The target is a DGC domain protein from Clostridia.

Target sequence: MKNYEKIAVTPCAGIGQIFGVITREAAYKLVEELYPDNTVLVCLPALATGVQEDIEFINDYPVLVLNGCKDRCATKAVVDKGGKVDFEVYLPDVLREEKLSLAGEKRSRPGERSRKAIDALADKAEKIIEENIKVREKAV

Starting minibinder sequence: SDEKLKALISKIASDEEDREFFEKQVKEIAKDYGLDPEEVIRIVVKYAEEQNIDPEEAAYYFPVIMEDPEEYRHLFLN

Folding the sequences together gives this model.
Amino acid sequence: MKNYEKIAVTPCAGIGQIFGVITREAAYKLVEELYPDNTVLVCLPALATGVQEDIEFINDYPVLVLNGCKDRCATKAVVDKGGKVDFEVYLPDVLREEKLSLAGEKRSRPGERSRKAIDALADKAEKIIEENIKVREKAV
Amino acid sequence: SDEKLKALISKIASDEEDREFFEKQVKEIAKDYGLDPEEVIRIVVKYAEEQNIDPEEAAYYFPVIMEDPEEYRHLFLN
């Protein structure tokens, strides 16, 4: 078991399909609510264009990608920029495992089915993060 | 018919649990978009072939297909 101080959460975060919206919202939940001290958020457009901060994130920390669809854009961007993908959560697999539907959902105004998918995706990623981050001694 | 639908689905998914879930998805999509379930299966199978993914995964793309009707119009043609 590896114990990391931080994990680089890397959603595909596309805006053209509901899948990218779901990965982005799951990443916000992970980084802002669940693990604010043990994650950094990678911006895929910034990474793809070589922004130094995002390049450093994928080199300094293990990378957890959230891929929304078969194109796996987050994985491609990380590899193209010389990084290694340490963990993946693949949204279609989560949807199948949890028997969730996205019928009727819209990319610009996601509804309740999207919320359930966001939560399920975040739950799967949470298990990965929890198993791999350092347990810090807390002040009493 | 429900029996014809089940026969089509059995050609797509071999595992009983996967068949039951896929059937539920197809009926749900058909209801939500005002399509016949058989039409949904034809669209899903055609999309799966185009994208080189299995039909069960392709079913999740129905919202994507319906949001870009000009790009995907060919999926609705016989």
């Amino acid at each position: 078991m590896k114990n990391y101080e931080k994990i680089a959460v890397t959603p595909c975060a596309g805006i053209g399909q509901i899948f990218g919206v779901i990965t982005r919202e799951a990443a916000y939940k992970l980084v802002e609510e669940l693990y604010p001290d043990n994650t950094v958020l990678v911006c895929l457009p910034a990474l793809a264009t070589g922004v130094q901060e995002d390049i450093e994130f994928i080199n300094d920390y293990p990378v957890l990608v959230l891929n929304g669809c078969k194109d796996r854009c987050a994985t491609k961007a990380v590899v193209d920029k010389g990084g290694k993908v340490d963990f993946e959560v693949y949204l279609p697999d989560v949807l199948r495992e949890e028997k969730l539907s996205l019928a009727g959902e819209k990319r610009s105004r996601p509804g309740e089915r999207s919320r359930k998918a966001i939560d399920a995706l975040a739950d799967k990623a949470e298990k990965i993060i929890e198993e791999n981050i350092k347990v810090r001694e807390k002040a009493v | 018919s429900d029996e014809k639908l089940k026969a089509l689905i059995s050609k797509i998914a071999s595992d009983e649990e996967d068949r039951e879930f896929f059937e539920k998805q197809v009926k749900e999509i058909a209801k939500d978009y005002g399509l016949d379930p058989e039409e949904v299966i034809r669209i899903v199978v055609k999309y799966a072939e185009e994208q080189n993914i299995d039909p069960e995964e392709a079913a999740y793309y129905f919202p994507v297909i319906m949001e870009d009707p000009e790009e995907y119009r060919h999926l609705f043609l016989n």

All structures and binding outcomes described here are computed predictions, not measurements.

The first variant carries Ile29Ser, in helix 2 of the binder, and is expected to be a weaker binder than the starting design. Both side chains only graze target Ala103, but binder Tyr60 loses its hydrogen bond to the backbone of target Leu100. Isoleucine may support the binder's own packing in a way that small, polar serine cannot. The starting design remains the parent, on which the next swap is made.

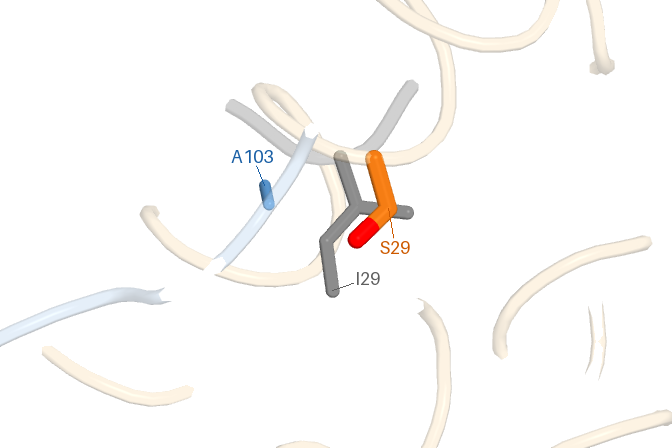
Ile29Ser beside target Ala103, with the old side chain in gray, the new one in orange and the target in blue. Here and below, any dashes link polar atoms that lie close in one sampled model; some don't hold up in repeat predictions, and the text doesn't count them.

With Glu28Lys, also in helix 2, predicted affinity falls sharply. The glutamate hydrogen-bonds to target Ser101 and forms a salt bridge with target Arg113, whereas the lysine variant cannot be placed reliably on the target. A positive charge facing the arginine probably turns attraction into repulsion.

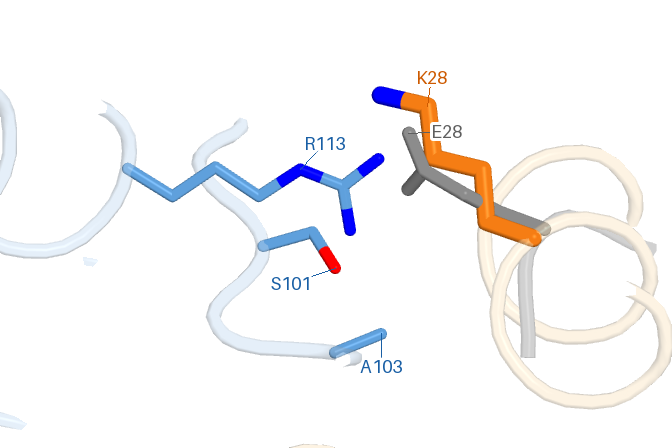
Glu28Lys with target Ser101, Ala103 and Arg113.

Tyr60Phe, in helix 4, is expected to help, and this variant becomes the parent. Tyrosine rests against target Phe19 and Leu95 and hydrogen-bonds to the target backbone at Leu95, Arg96 and Leu100. Phenylalanine gives up those bonds and lies against target Pro92, Leu95 and Arg96. Without a hydroxyl to satisfy, the ring may settle more favorably on this largely nonpolar patch.

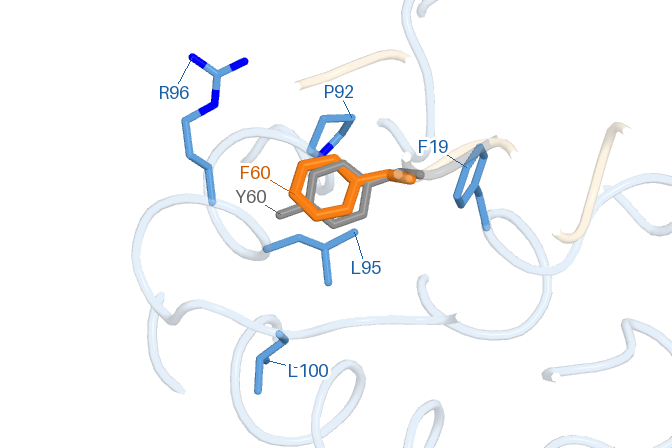
Tyr60Phe among target Phe19, Pro92, Leu95, Arg96 and Leu100.

The helix 2 swap Phe21Pro makes predicted binding much weaker. Phenylalanine contacts target Lys99 and Leu100, while proline keeps no consistent contact. Binder Glu17 also loses its packing and salt bridge with target Lys99, and a new contact between binder Tyr33 and target Ala103 does not compensate. Proline lacks a backbone amide hydrogen, so the swap probably distorts the helix as well as removing a large nonpolar surface.

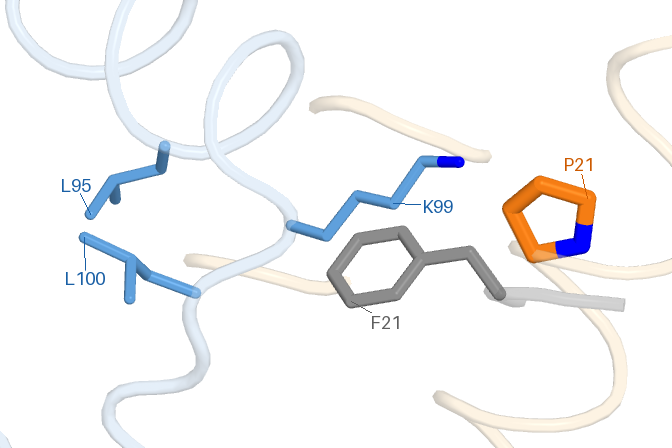
Phe21Pro with target Leu95, Lys99 and Leu100.

Tyr61Phe, in helix 4, is expected to hurt. The ring stays against target Phe19 and Cys69 and adds target Pro92, but the hydrogen bond to the backbone of target Lys70 disappears. Binder Phe60 trades target Pro92 for Phe19, and binder Phe21 loses target Leu100. Unlike the hydroxyl at position 60, this one appears useful, perhaps because its bond keeps the neighboring rings in register.

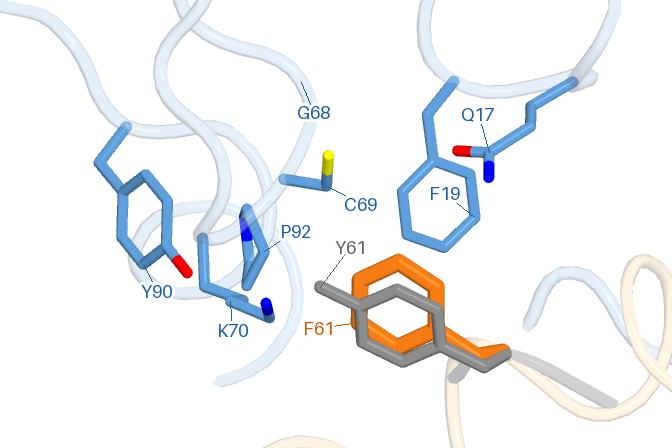
Tyr61Phe with nearby target residues, including Phe19, Cys69, Lys70 and Pro92.

The Glu57Pro variant, altered in helix 4, is expected to be a far weaker binder. In the parent, the glutamate hydrogen-bonds to target Tyr90 and sits against both that ring and target Pro92. No dependable bound arrangement emerges with proline. Loss of these contacts and strain on the helix are both plausible causes, and this swap cannot separate them.

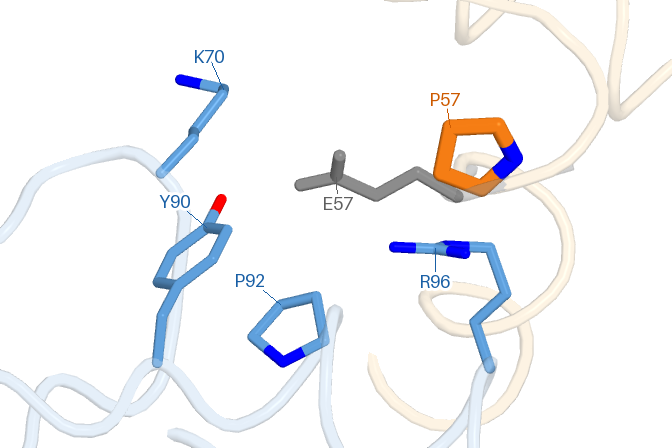
Glu57Pro with target Lys70, Tyr90, Pro92 and Arg96.

With Tyr61Val, predicted affinity falls steeply. Valine retains contact with target Phe19 but reaches neither Cys69 nor the Lys70 backbone of the target, and binder Phe60 loses target Pro92. The penalty exceeds that of phenylalanine here, suggesting that the ring contributes in addition to the hydroxyl. Valine's branched side chain may also suit helix 4 poorly.

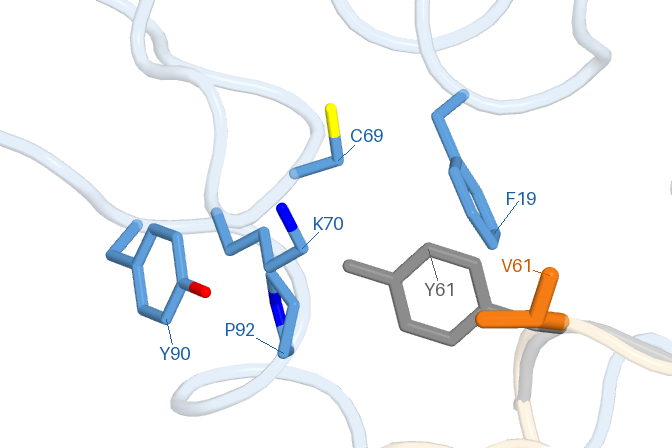
Tyr61Val with target Phe19, Cys69, Lys70, Tyr90 and Pro92.

For Asp32Ala, in helix 2, predicted binding is stronger. A salt bridge with target Arg113 gives way to a nonpolar contact with target Ala103. Binder Glu28 already pairs with that arginine, so another acid may add little while being costly to strip of water beside the target loop. The new parent carries both Tyr60Phe and Asp32Ala.

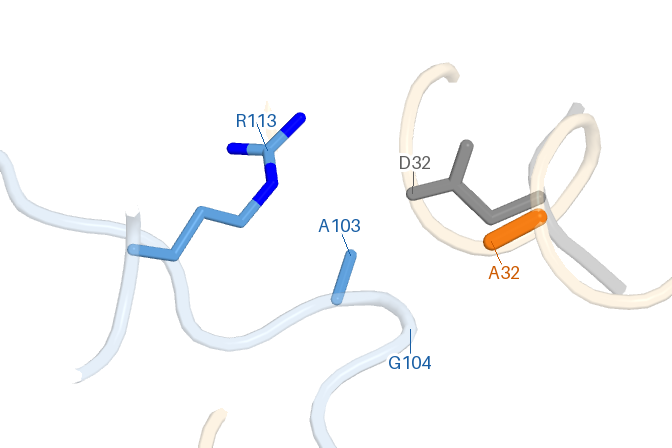
Asp32Ala beside target Ala103, Gly104 and Arg113.

Glu67Asp, in helix 4, leaves predicted affinity about the same. Glutamate lies along target Lys106 and Arg107, forming both a backbone hydrogen bond and a salt bridge with the arginine. The shorter aspartate keeps only the packing and backbone bond with Arg107. Neighboring binder Asp68 picks up a salt bridge to it, which may offset the losses. The parent keeps Glu67.

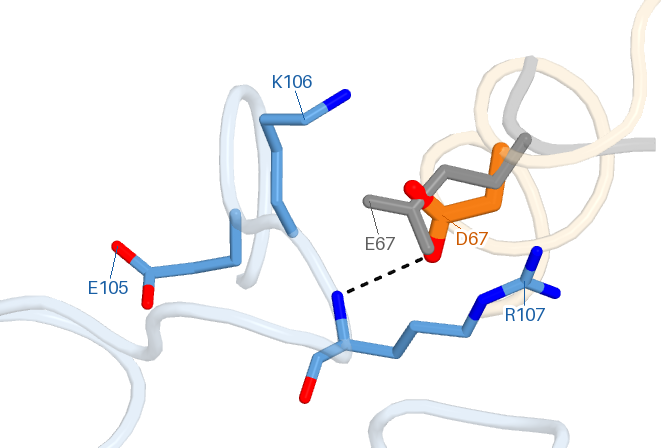
Glu67Asp alongside target Glu105, Lys106 and Arg107.

At the same position, Glu67Met is expected to give a weaker binder. Methionine touches target Gln17 and Arg107 but makes neither the backbone hydrogen bond nor the salt bridge. Together with the aspartate result, this suggests that the target loop prefers a polar, acidic partner and that nonpolar contact is an inadequate substitute.

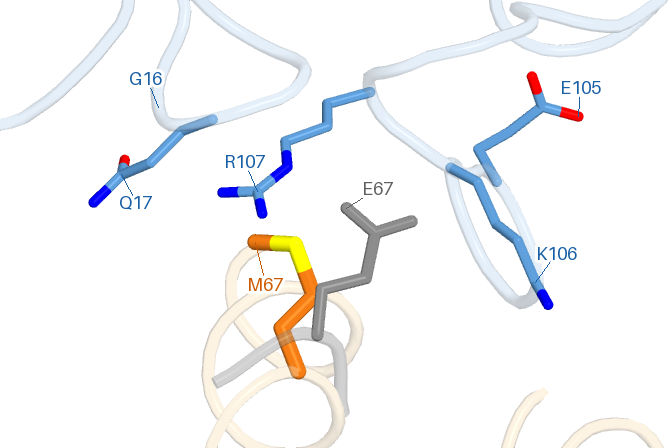
Glu67Met with nearby target residues, including Gln17, Lys106 and Arg107.

Ile53Gln, in the loop before helix 4, has little effect on predicted binding and is not retained. Glutamine leans on target Lys70 as isoleucine does, although binder Gln51 loses its hydrogen bond to that lysine. The methylene groups of glutamine apparently provide enough surface, so the position need not be strictly hydrophobic.

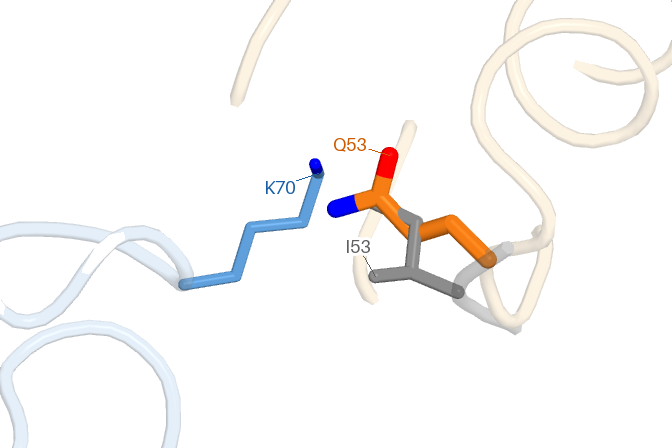
Ile53Gln next to target Lys70.

With Glu17Asp, in helix 2, predicted affinity is essentially unchanged, and the parent stands. Glutamate lies against target Lys99 and forms a salt bridge with it, whereas aspartate scarcely reaches it. This ion pair seems to contribute little, as is common where water competes for the charges.

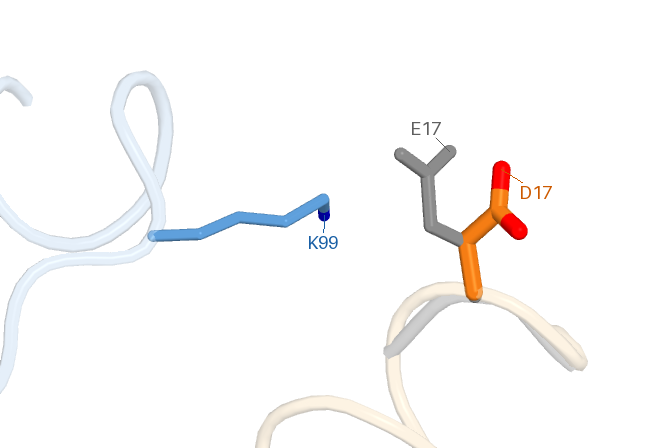
Glu17Asp near target Lys99.

The Ala32Ser variant is expected to bind about as well as the parent, so alanine stays. Serine preserves the contact from helix 2 to target Ala103, while binder Glu67 loses its salt bridge with target Arg107 at no evident cost. Alanine and serine are both small and uncharged, which may be their advantage over the original aspartate.

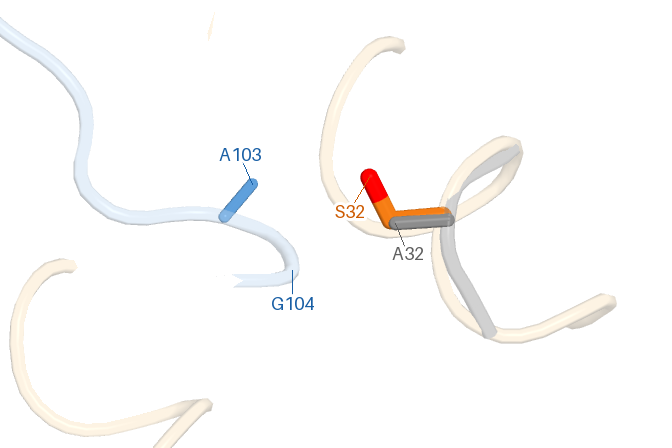
Ala32Ser beside target Ala103 and Gly104.

Glu17Phe is expected neither to help nor to hurt, and is not carried forward. The packing and salt bridge with target Lys99 vanish, and the ring finds no lasting partner. New salt bridges join binder Asp18 to target Lys99 and binder Glu57 to target Arg96. These may compensate, although the aspartate variant already suggests that position 17 matters little.

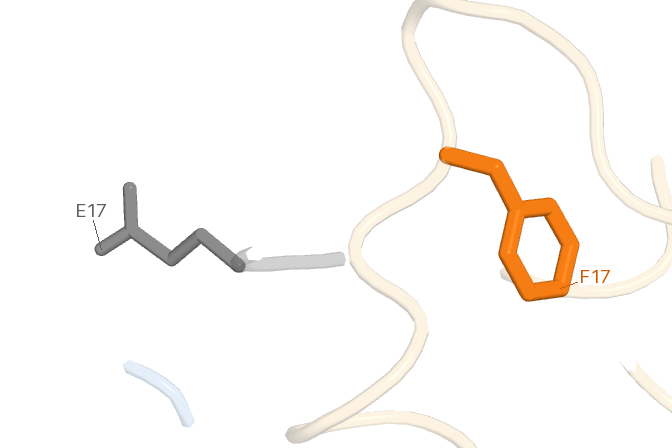
Glu17Phe, with the old binder laid onto the new pose and no target residue close enough to be drawn.

For Asp36Leu, in the loop after helix 2, predicted binding holds level and the parent is kept. Neither residue engages the target consistently, which probably explains why exchanging a charge for a hydrophobic group makes so little difference.

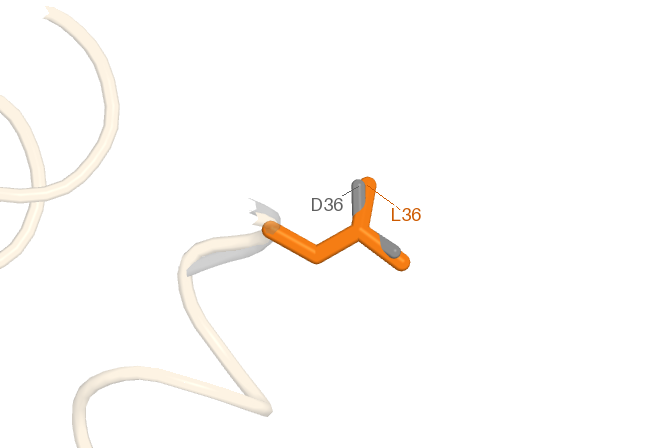
Asp36Leu, with no target residue near enough to be shown.

With the loop swap Ile53Asp, predicted affinity falls. Isoleucine rests against target Lys70, but aspartate makes only glancing contact and forms no salt bridge despite its complementary charge. Since glutamine is tolerated here, the ability to lie along the lysine side chain seems more important than an opposite charge.

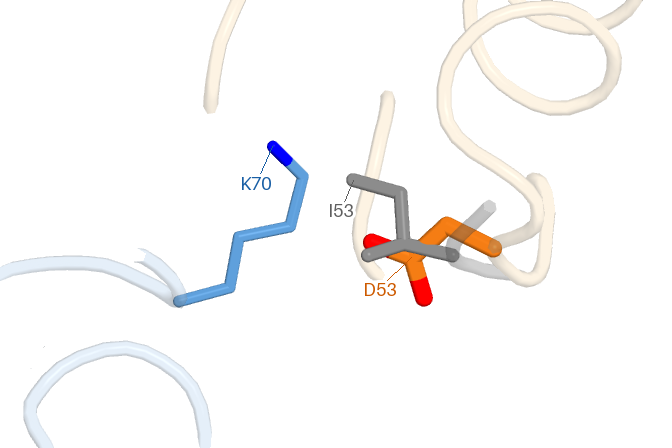
Ile53Asp next to target Lys70.

Phe60Ile, in helix 4, is expected to hurt. Isoleucine keeps target Pro92 and Leu95 and gains target Phe19, but loses target Arg96, which binder Phe21 now touches. The contacts alone do not clearly explain the decline. A flat ring may fit this patch better than a branched aliphatic group, provided it lacks the hydroxyl of tyrosine.

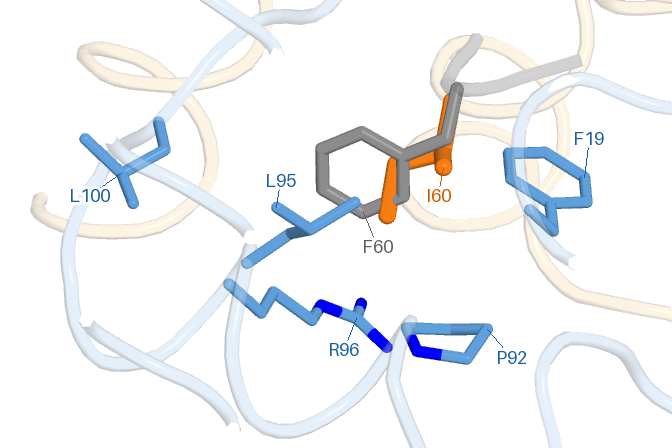
Phe60Ile among target Phe19, Pro92, Leu95, Arg96 and Leu100.

Gln51Glu, in helix 3, leaves predicted binding much as it is and is not adopted. Both residues contact target Lys70, with a salt bridge replacing the glutamine's hydrogen bond. Elsewhere, binder Glu17 loses its salt bridge with target Lys99, and binder Ala32 its contact with target Ala103. The changes may cancel, or the lysine may accept either polar partner equally well.

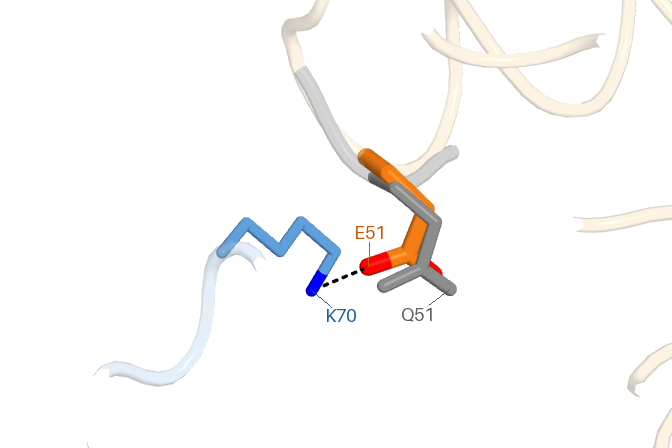
Gln51Glu next to target Lys70.

The best design overall combines Asp32Ala and Tyr60Phe and is expected to be a much stronger binder than the starting design. Its interface is predicted with confidence.

Final sequence: SDEKLKALISKIASDEEDREFFEKQVKEIAKAYGLDPEEVIRIVVKYAEEQNIDPEEAAFYFPVIMEDPEEYRHLFLN

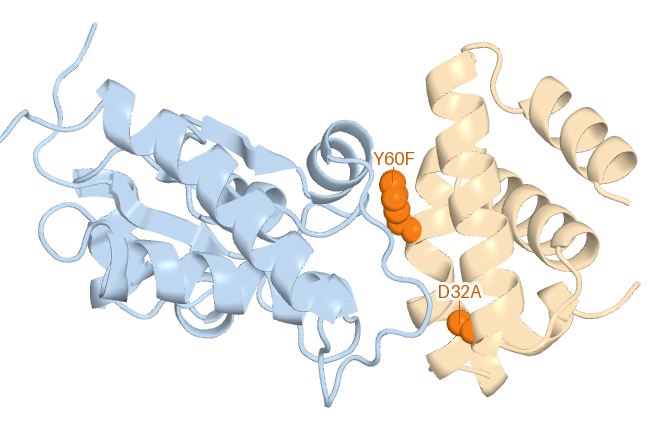
The whole final complex, with the target in pale blue, the binder in pale orange and the changed binder side chains, Ala32 and Phe60, as orange spheres.

The predictions favor a binder that presents neighboring aromatic rings from helix 4. Position 60 does best with phenylalanine, against target Pro92, Leu95 and Arg96. Position 61 does best with tyrosine, which covers target Phe19 and Cys69 and bonds to the target backbone at Lys70. From helix 2, binder Phe21 adds contact with target Lys99 and Leu100, although its only replacement is proline, so its side chain's own contribution is uncertain. The same caution applies to binder Glu57, which meets target Tyr90 and Pro92.

Around these residues, the predictions favor glutamate at binder position 28, facing target Ser101 and Arg113, and an acid of either length at 67, facing target Arg107. They also favor a small, uncharged residue at 32, against target Ala103, and a side chain such as isoleucine or glutamine at 53 that can lie along target Lys70. Binder Ile29 is worth keeping despite its minimal contact, while positions 17, 36 and 51 tolerate the swaps tried. The changes to avoid for predicted binding are proline in the interface helices, a positive charge at 28, serine at 29, aspartate at 32 or 53, a nonpolar residue at 67, loss of the ring at 60 or 61, and loss of the hydroxyl at 61.